A small protein with a surface rich in glutamates poses an awkward chemical problem: there is little greasy area to bury, and charged groups are costly to pull out of water. The target here was such a protein, a copper chaperone from Actinomycetota (possibly one domain of it), and the binder was an antibody Fv. All structures and changes in binding described below were predicted by computation, and none was observed experimentally.

Target sequence: MSEQTYTVTGMTCDHCVRSVTEEIGGIDGVTGVVVDLPTGKVTVRSGTALDVADVRGAVEEAGYELTA

Starting heavy and light chains: VH: EVQLVQSGAEVKKPGASVKVSCKASGYTFTDSSIHWVRQAPGQGLEWIGKIRLRRGFTTYRRKFQGRVTMTADTSTSTVYMELSSLRSEDTAVYYCARMERIPDRPSFLDYWGQGTLVTVSS VL: DVQVTQSPSSLSASVGDRVTITCRSSQSPEDNYGFKDLSWYLHKPGKAPQLLIYEISNRASGVPDRFSGSGSGTDFTLTISSLQPEDFATYYCQQDLLFSITFGQGTKVEIK

The two are predicted to dock like this:
């Protein structure tokens, strides 16, 4: 069980939260995604640690940018 | 104007494969996902899967996992769906549909292709 | 997979009638990350499906105001306030669960 927090920029509304949740939630092994819209922090629970490149790819697929 | 134009009807025998194309125009292709939905005679709409076009990631309904492959050619703005090991119950009209993936916008299947009839018969 | 069940499976109605179609999901939207991912589509034979309502209650562009959507929890409703000749079709509710899309079985609205 892993929990990792990332910072995503460009999110301004509920649709942003849905898009990021959808794309990150589609990564193999992800079991939970929580987005804190005001701060841009995204907390991801997974069975094993995620490759940051996969998280970045998911964030970019959603239309946003991973900064940390 | 957004358009999705699909390839023509196909007649196939059981065990064969079919590849249906969906050419998109009138919008930025990579800002979308393309979903495939089918309707068998006398049945409702059934979602098959999607391809997300920025990176080409696919998600397939479990029922179709292992038999369906979705690909895209960004140079022609065309998506392909290939269904293998065809059975008579795969006879259906197959639709492609766009889901817009622009930041800060709601997502839904807003534009649909005209449908492609695939008939599987011995 | 989440099941989405429509009621009724078919109905007969006259022009001018008020028509109500319901959609019940086997899983609460709260279990789907709290998003309002329920849509309604119209489908006529030989034509592509057409989006009517998204996010439970928002009309898509160009959809007449006689169409309205409502609901919460696991129960959702499409209402046609005054049925018109062009409204005889099959209607589908659709739930997007982020990882898969599920359509209801459809409700056929026929002329009486």
């Amino acid at each position: 069980m892993s929990e990792q927090t990332y910072t995503v920029t460009g999110m301004t509304c509920d649709h942003c939260v849905r898009s990021v949740t959808e794309e990150i939630g589609g990564i193999d092994g992800v079991t939970g995604v929580v987005v804190d819209l005001p701060t841009g922090k995204v907390t991801v629970r997974s069975g094993t640690a995620l490759d940051v490149a996969d998280v970045r790819g998911a964030v970019e697929e959603a239309g946003y940018e991973l900064t940390a | 104007e957004v358009q999705l134009v699909q390839s023509g009807a196909e007649v196939k025998k059981p065990g064969a494969s079919v590849k249906v194309s969906c050419k998109a125009s009138g919008y930025t292709f990579t800002d979308s996902s393309i979903h495939w939905v089918r309707q068998a005679p006398g049945q409702g709409l059934e979602w098959i899967g999607k391809i997300r076009l920025r990176r080409g990631f696919t998600t397939y309904r479990r029922k179709f996992q292992g038999r369906v492959t979705m690909t895209a050619d960004t140079s022609t703005s065309t998506v392909y769906m290939e269904l293998s090991s065809l059975r008579s119950e795969d006879t259906a009209v197959y639709y492609c549909a766009r889901m817009e993936r622009i930041p800060d916008r709601p997502s839904f299947l807003d534009y649909w292709g005209q449908g492609t009839l695939v008939t599987v018969s011995s | 997979d989440v099941q989405v069940t429509q009621s009724p499976s078919s109905l007969s109605a006259s022009v001018g009638d008020r028509v109500t179609i319901t959609c019940r999901s086997s899983q609460s939207p709260e279990d789907n990350y709290g998003f309002k991912d329920l849509s309604w589509y119209l489908h006529k034979p030989g034509k592509a499906p057409q989006l009517l309502i998204y996010e439970i209650s928002n009309r898509a562009s160009g959809v007449p105001d006689r169409f309205s959507g409502s609901g919460s929890g696991t129960d959702f409703t499409l209402t046609i306030s005054s049925l018109q000749p062009e409204d005889f079709a099959t209607y589908y509710c659709q739930q997007d669960l982020l990882f898969s899309i599920t359509f209801g079985q459809g409700t056929k609205v026929e002329i009486k």

Residues are numbered sequentially along each chain. Each trial was compared with the parent sequence, the best design up to that point.

## Trial 1: Smaller relatives

Heavy R52K in CDR-H2 kept a positive charge, while light F99L in CDR-L3 removed an aromatic ring. The starting antibody could not be placed reliably on the target, so its contacts were unknown. The variant ranked worse, and its placement was also uncertain.

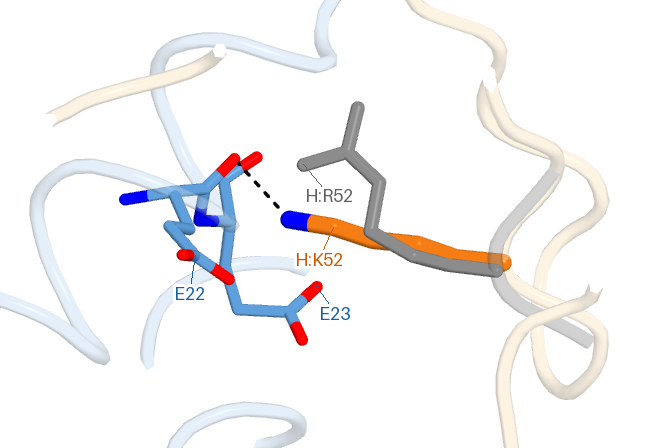
Heavy R52K overlaid near target E22 and E23, with the old side chain gray, the new one orange and target residues blue. Each close-up shows one of several predicted models, with close polar atoms joined by dashes; the text counts only contacts that most of the models share.

## Trial 2: Reshaping CDR-L3

Light D96E lengthened an acidic side chain, and light L98I moved a hydrophobic branch closer to the backbone. Predicted binding was weaker, with no dependable structure to show why.

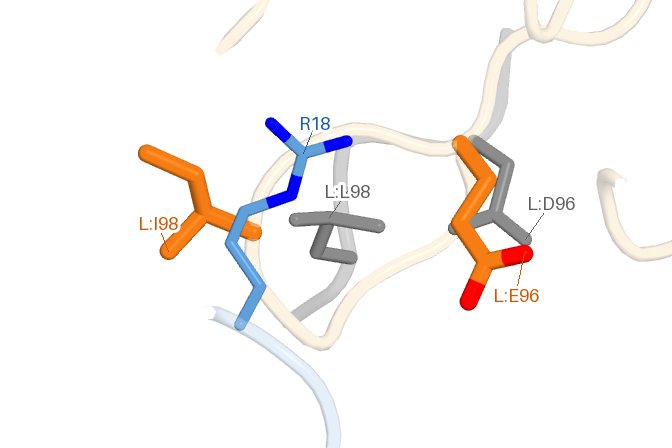
Light D96E and L98I overlaid beside target R18.

## Trial 3: Proline and glutamine

Heavy R54P exchanged a CDR-H2 charge for a rigid ring, and light Y33Q replaced a CDR-L1 aromatic with an amide. The pair was predicted to destabilize the complex, whose geometry stayed unresolved.

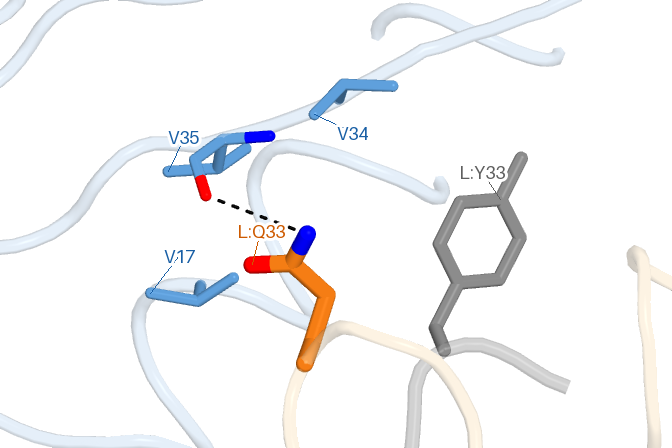
Light Y33Q overlaid near target V17, V34 and V35.

## Trial 4: Longer and shorter

Heavy D104E extended an acid in CDR-H3, while light L98G removed a side chain altogether. This variant ranked worse and offered no trustworthy contacts to interpret.

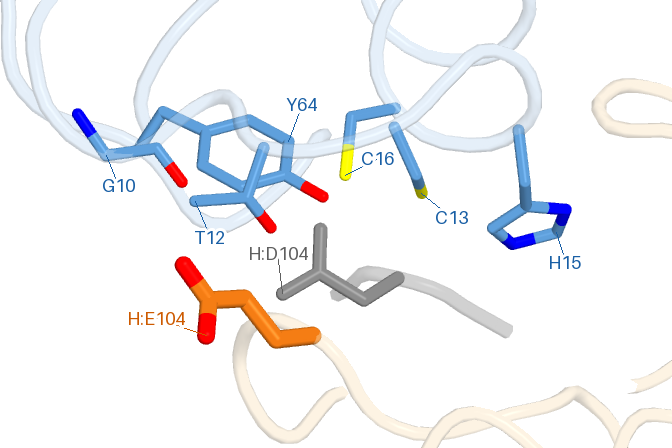
Heavy D104E with target T12, C13, H15 and C16.

## Trial 5: Aromatic side chains

Heavy P106W put a bulky indole in CDR-H3, and light F35Y added a hydroxyl in CDR-L1. Predicted binding weakened, and the antibody's position remained unclear.

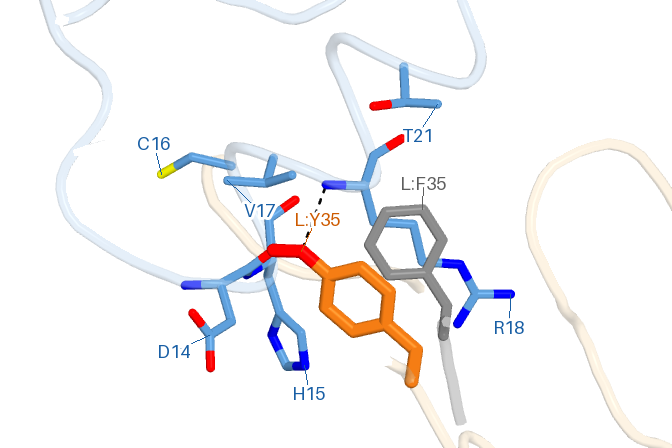
Light F35Y with target D14, V17, R18 and T21.

## Trial 6: Two histidines

Heavy R52H and light L98H replaced a cation and a hydrophobe with mostly neutral, polar rings. The result ranked worse, again without a credible binding orientation.

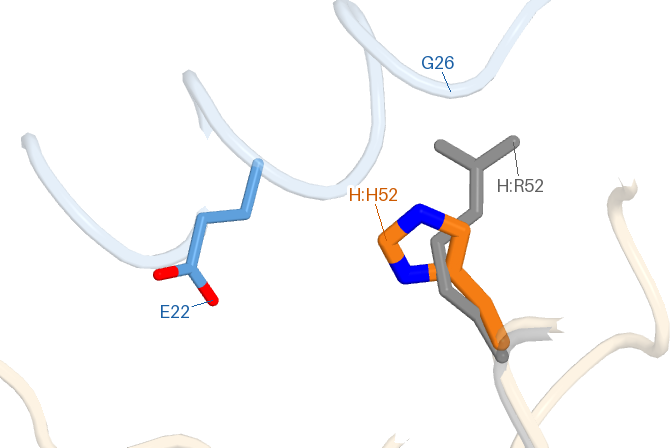
Heavy R52H overlaid near target E22 and G26.

## Trial 7: Tyrosine and asparagine

Heavy R54Y and heavy R101N removed positive charges from CDR-H2 and CDR-H3. Together they were predicted to destabilize the complex. No reliable structure emerged, and the starting design remained the parent sequence.

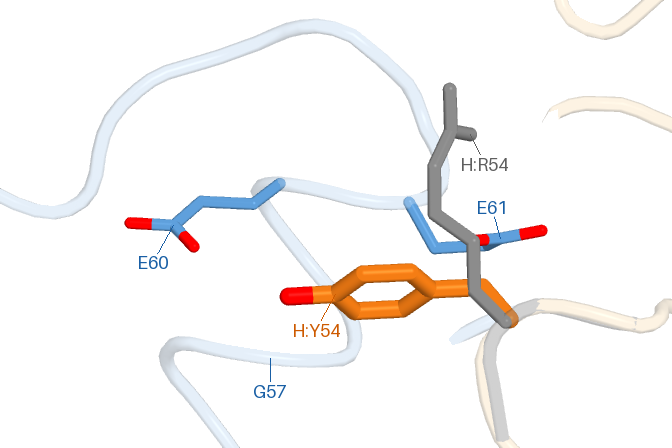
Heavy R54Y overlaid near target G57, E60 and E61.

## Trial 8: Lysine and valine

Heavy R55K changed the type of cation at a CDR-H2 position, and light F35V shrank an aromatic side chain. Neither old residue had known contacts. The variant ranked far better and became the parent sequence.

The model now settled on a defined complex. Heavy K55 lay against target G57 and E61, formed a salt bridge with E60 and hydrogen-bonded through its backbone to E61. Light V35 touched target D14, H15 and R18. Lysine plausibly suited this acidic helix, although the effects of the two mutations could not be separated.

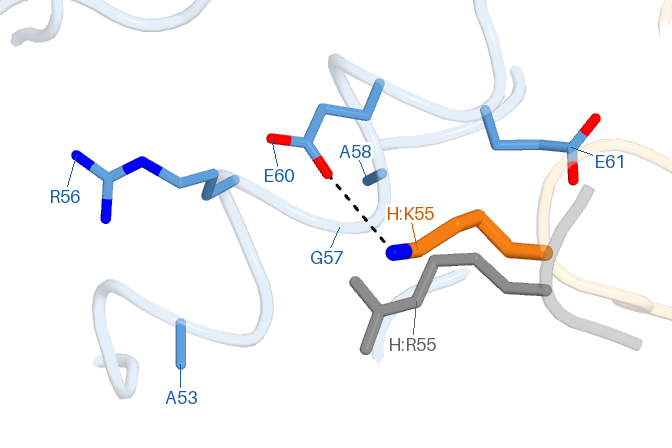
Heavy R55K with target G57, E60 and E61.

## Trial 9: Proline and phenylalanine

Heavy S107P changed a CDR-H3 serine that had no consistent target contact. Light V35F restored the original phenylalanine where valine had touched target D14, H15 and R18. Predicted binding was stronger, and both mutations were kept.

Heavy P107 rested against target R18, while light F35 covered target V17, R18 and T21. Elsewhere, heavy R52 gained a salt bridge to target E22, and heavy R54 and G56 gained hydrogen bonds to the target's A62 backbone and E61, respectively. Contacts from heavy P103, heavy D104 and light Y33 to target Y64, T12 and V17, respectively, were lost.

Proline may have stiffened the loop while both rings enclosed target R18. Valine was evidently not required for a defined complex.

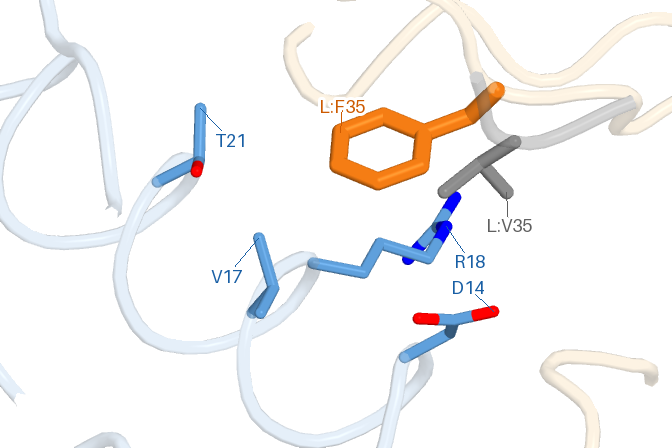
Light V35F overlaid near target D14, V17, R18 and T21.

## Trial 10: Isoleucine and tyrosine

Heavy R52I replaced an arginine that paired with target E22 and E23 and touched E61. Heavy P107Y replaced the proline against target R18. The variant ranked far worse and could no longer be placed reliably. Isoleucine cannot make salt bridges, and tyrosine may have been too bulky, so either could have been responsible.

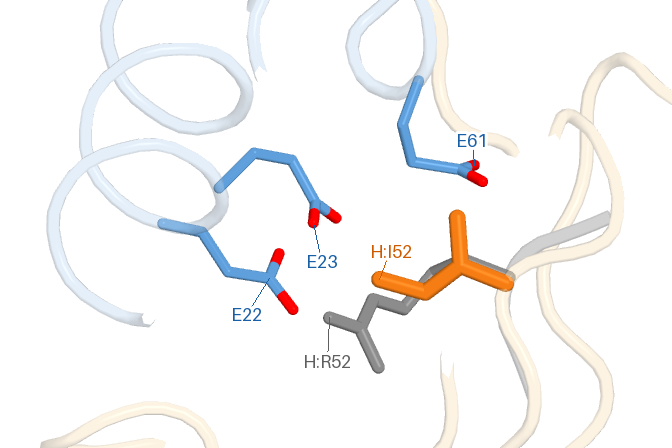
Heavy R52I superimposed on the parent complex near target E22, E23 and E61.

## Trial 11: Two CDR-H2 lysines

Heavy K50Y altered a lysine paired with target E22. Heavy K55R restored arginine where lysine had engaged target E60 and E61. Predicted binding was much weaker.

The antibody sat differently, with heavy Y50 hydrogen-bonding to target R18 and E22. Heavy R55 paired with target E23 and touched G26 and A58. These new contacts apparently did not make up for the arrangement they replaced, though neither mutation could be blamed alone.

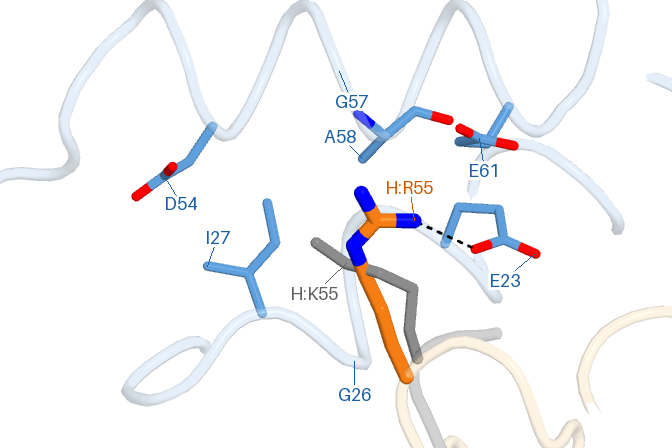
Heavy K55R overlaid near target E23, G26, A58 and E61.

## Trial 12: Moving an arginine

Heavy R52I again removed the salt bridges to target E22 and E23, this time with heavy P107R replacing the proline beside target R18. The pair was predicted to destabilize the complex greatly, leaving no dependable structure. Net charge was unchanged, which suggested that the location of the charge mattered. The new arginine might also have repelled target R18.

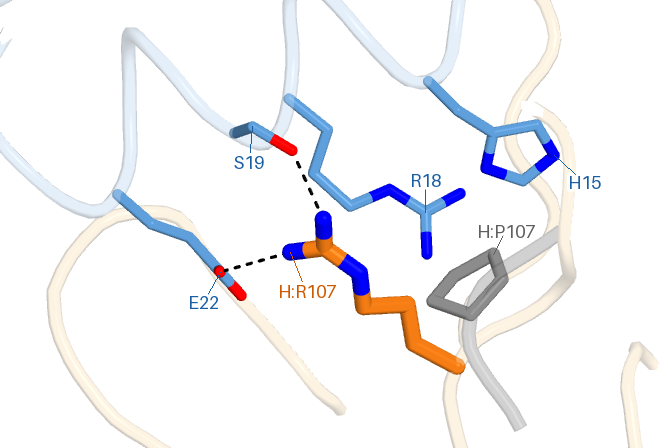
Heavy P107R with target H15, R18, S19 and E22.

## Trial 13: Two light-chain loops

Light P29I changed a CDR-L1 proline with no persistent target contact. Light F99H changed a phenylalanine lying against target E22, G25 and G26. The variant ranked better and became the parent sequence.

Light H99 still touched target E22 and added a hydrogen bond to its backbone, so a polar ring may have suited this spot better. Light I29 made no lasting contact, but could have contributed through loop shape.

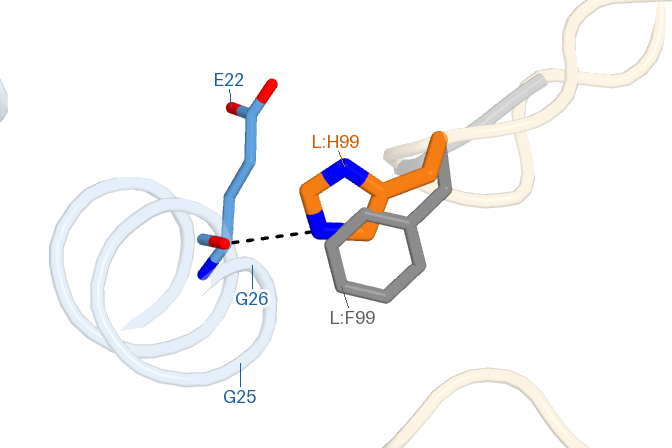
Light F99H with target E22, G25 and G26.

## Trial 14: Glutamate and leucine

Heavy K50E reversed the charge paired with target E22, and heavy P106L replaced a proline resting on target H15. Predicted binding was far weaker.

Neither new residue held a target contact. Heavy R52 and R101 also lost their salt bridges to target E22, and heavy P103 left target C16, although heavy R52 gained packing against target E23. Repulsion between glutamates may have disrupted the wider charge network, with the missing proline possibly loosening CDR-H3.

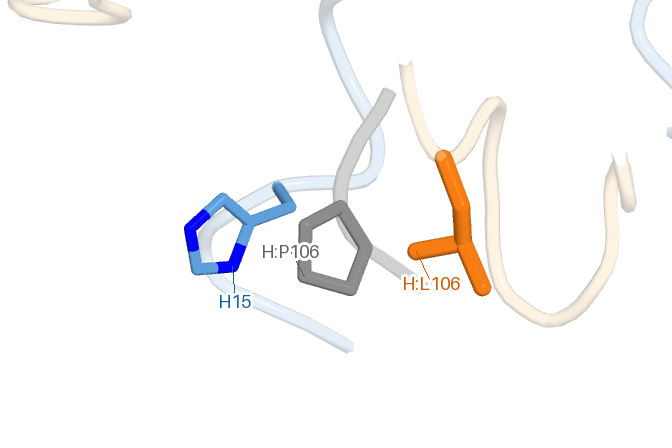
Heavy P106L beside target H15.

## Trial 15: Serine and histidine

Heavy R54S changed an arginine that hydrogen-bonded to the backbone of target E61 and A62 and touched G63. Heavy R101H changed one that formed salt bridges with target E22, E23 and E61. The variant ranked far worse, and its placement became uncertain. The shorter, largely uncharged replacements probably could not maintain the links to both acidic helices.

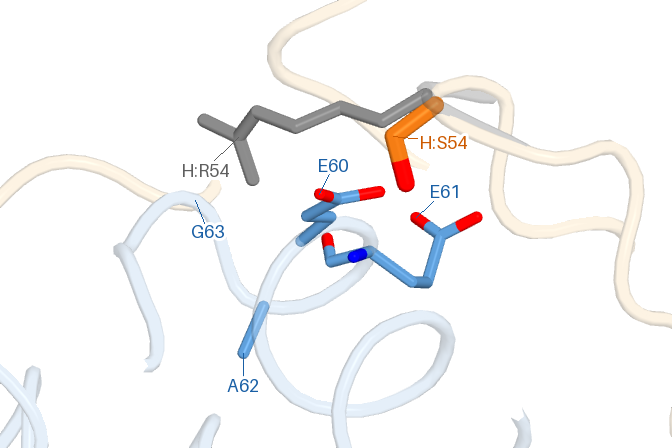
Heavy R54S superimposed on the parent complex near target E60, E61, A62 and G63.

## What the predictions favored

The best design came from trial 13 and ranked far better than the start. It carried heavy R55K and S107P with light P29I and F99H, while light position 35 had returned to phenylalanine.

Final heavy and light chains: VH: EVQLVQSGAEVKKPGASVKVSCKASGYTFTDSSIHWVRQAPGQGLEWIGKIRLRKGFTTYRRKFQGRVTMTADTSTSTVYMELSSLRSEDTAVYYCARMERIPDRPPFLDYWGQGTLVTVSS VL: DVQVTQSPSSLSASVGDRVTITCRSSQSIEDNYGFKDLSWYLHKPGKAPQLLIYEISNRASGVPDRFSGSGSGTDFTLTISSLQPEDFATYYCQQDLLHSITFGQGTKVEIK

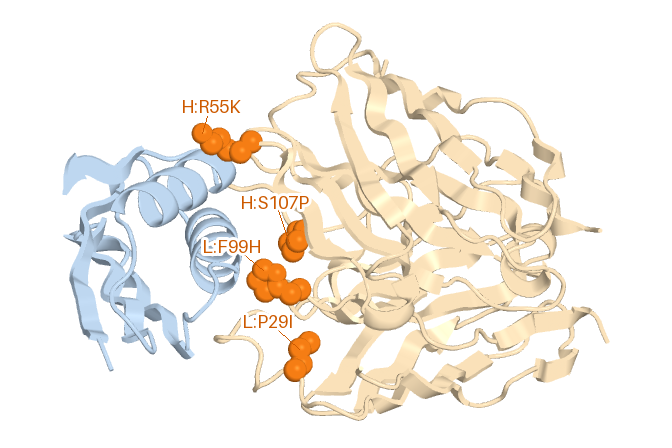
The final complex, with the target pale blue, the binder pale orange and side chains that differ from the start as orange spheres.

The predictions favored a cluster of positive side chains facing the target's glutamates. Heavy K50, R52 and R101 converged on target E22, with the arginines also reaching E23 and E61. Heavy K55 paired with target E60, and heavy R54 held the backbone at the end of that helix.

Target R18 called for the opposite charge, supplied by light D37 and D96, along with nonpolar packing from heavy P107 and light F35 and L98. Heavy P103 and P106 provided compact rings against target C16 and H15, and light H99 offered a polar ring to the backbone of target E22.

Because mutations came in pairs, preferences at single positions remained inferences. Within that limit, the predictions argued against neutralizing or reversing the heavy-chain cations, replacing heavy P106 or P107 with larger residues, or assuming that lysine and arginine are interchangeable.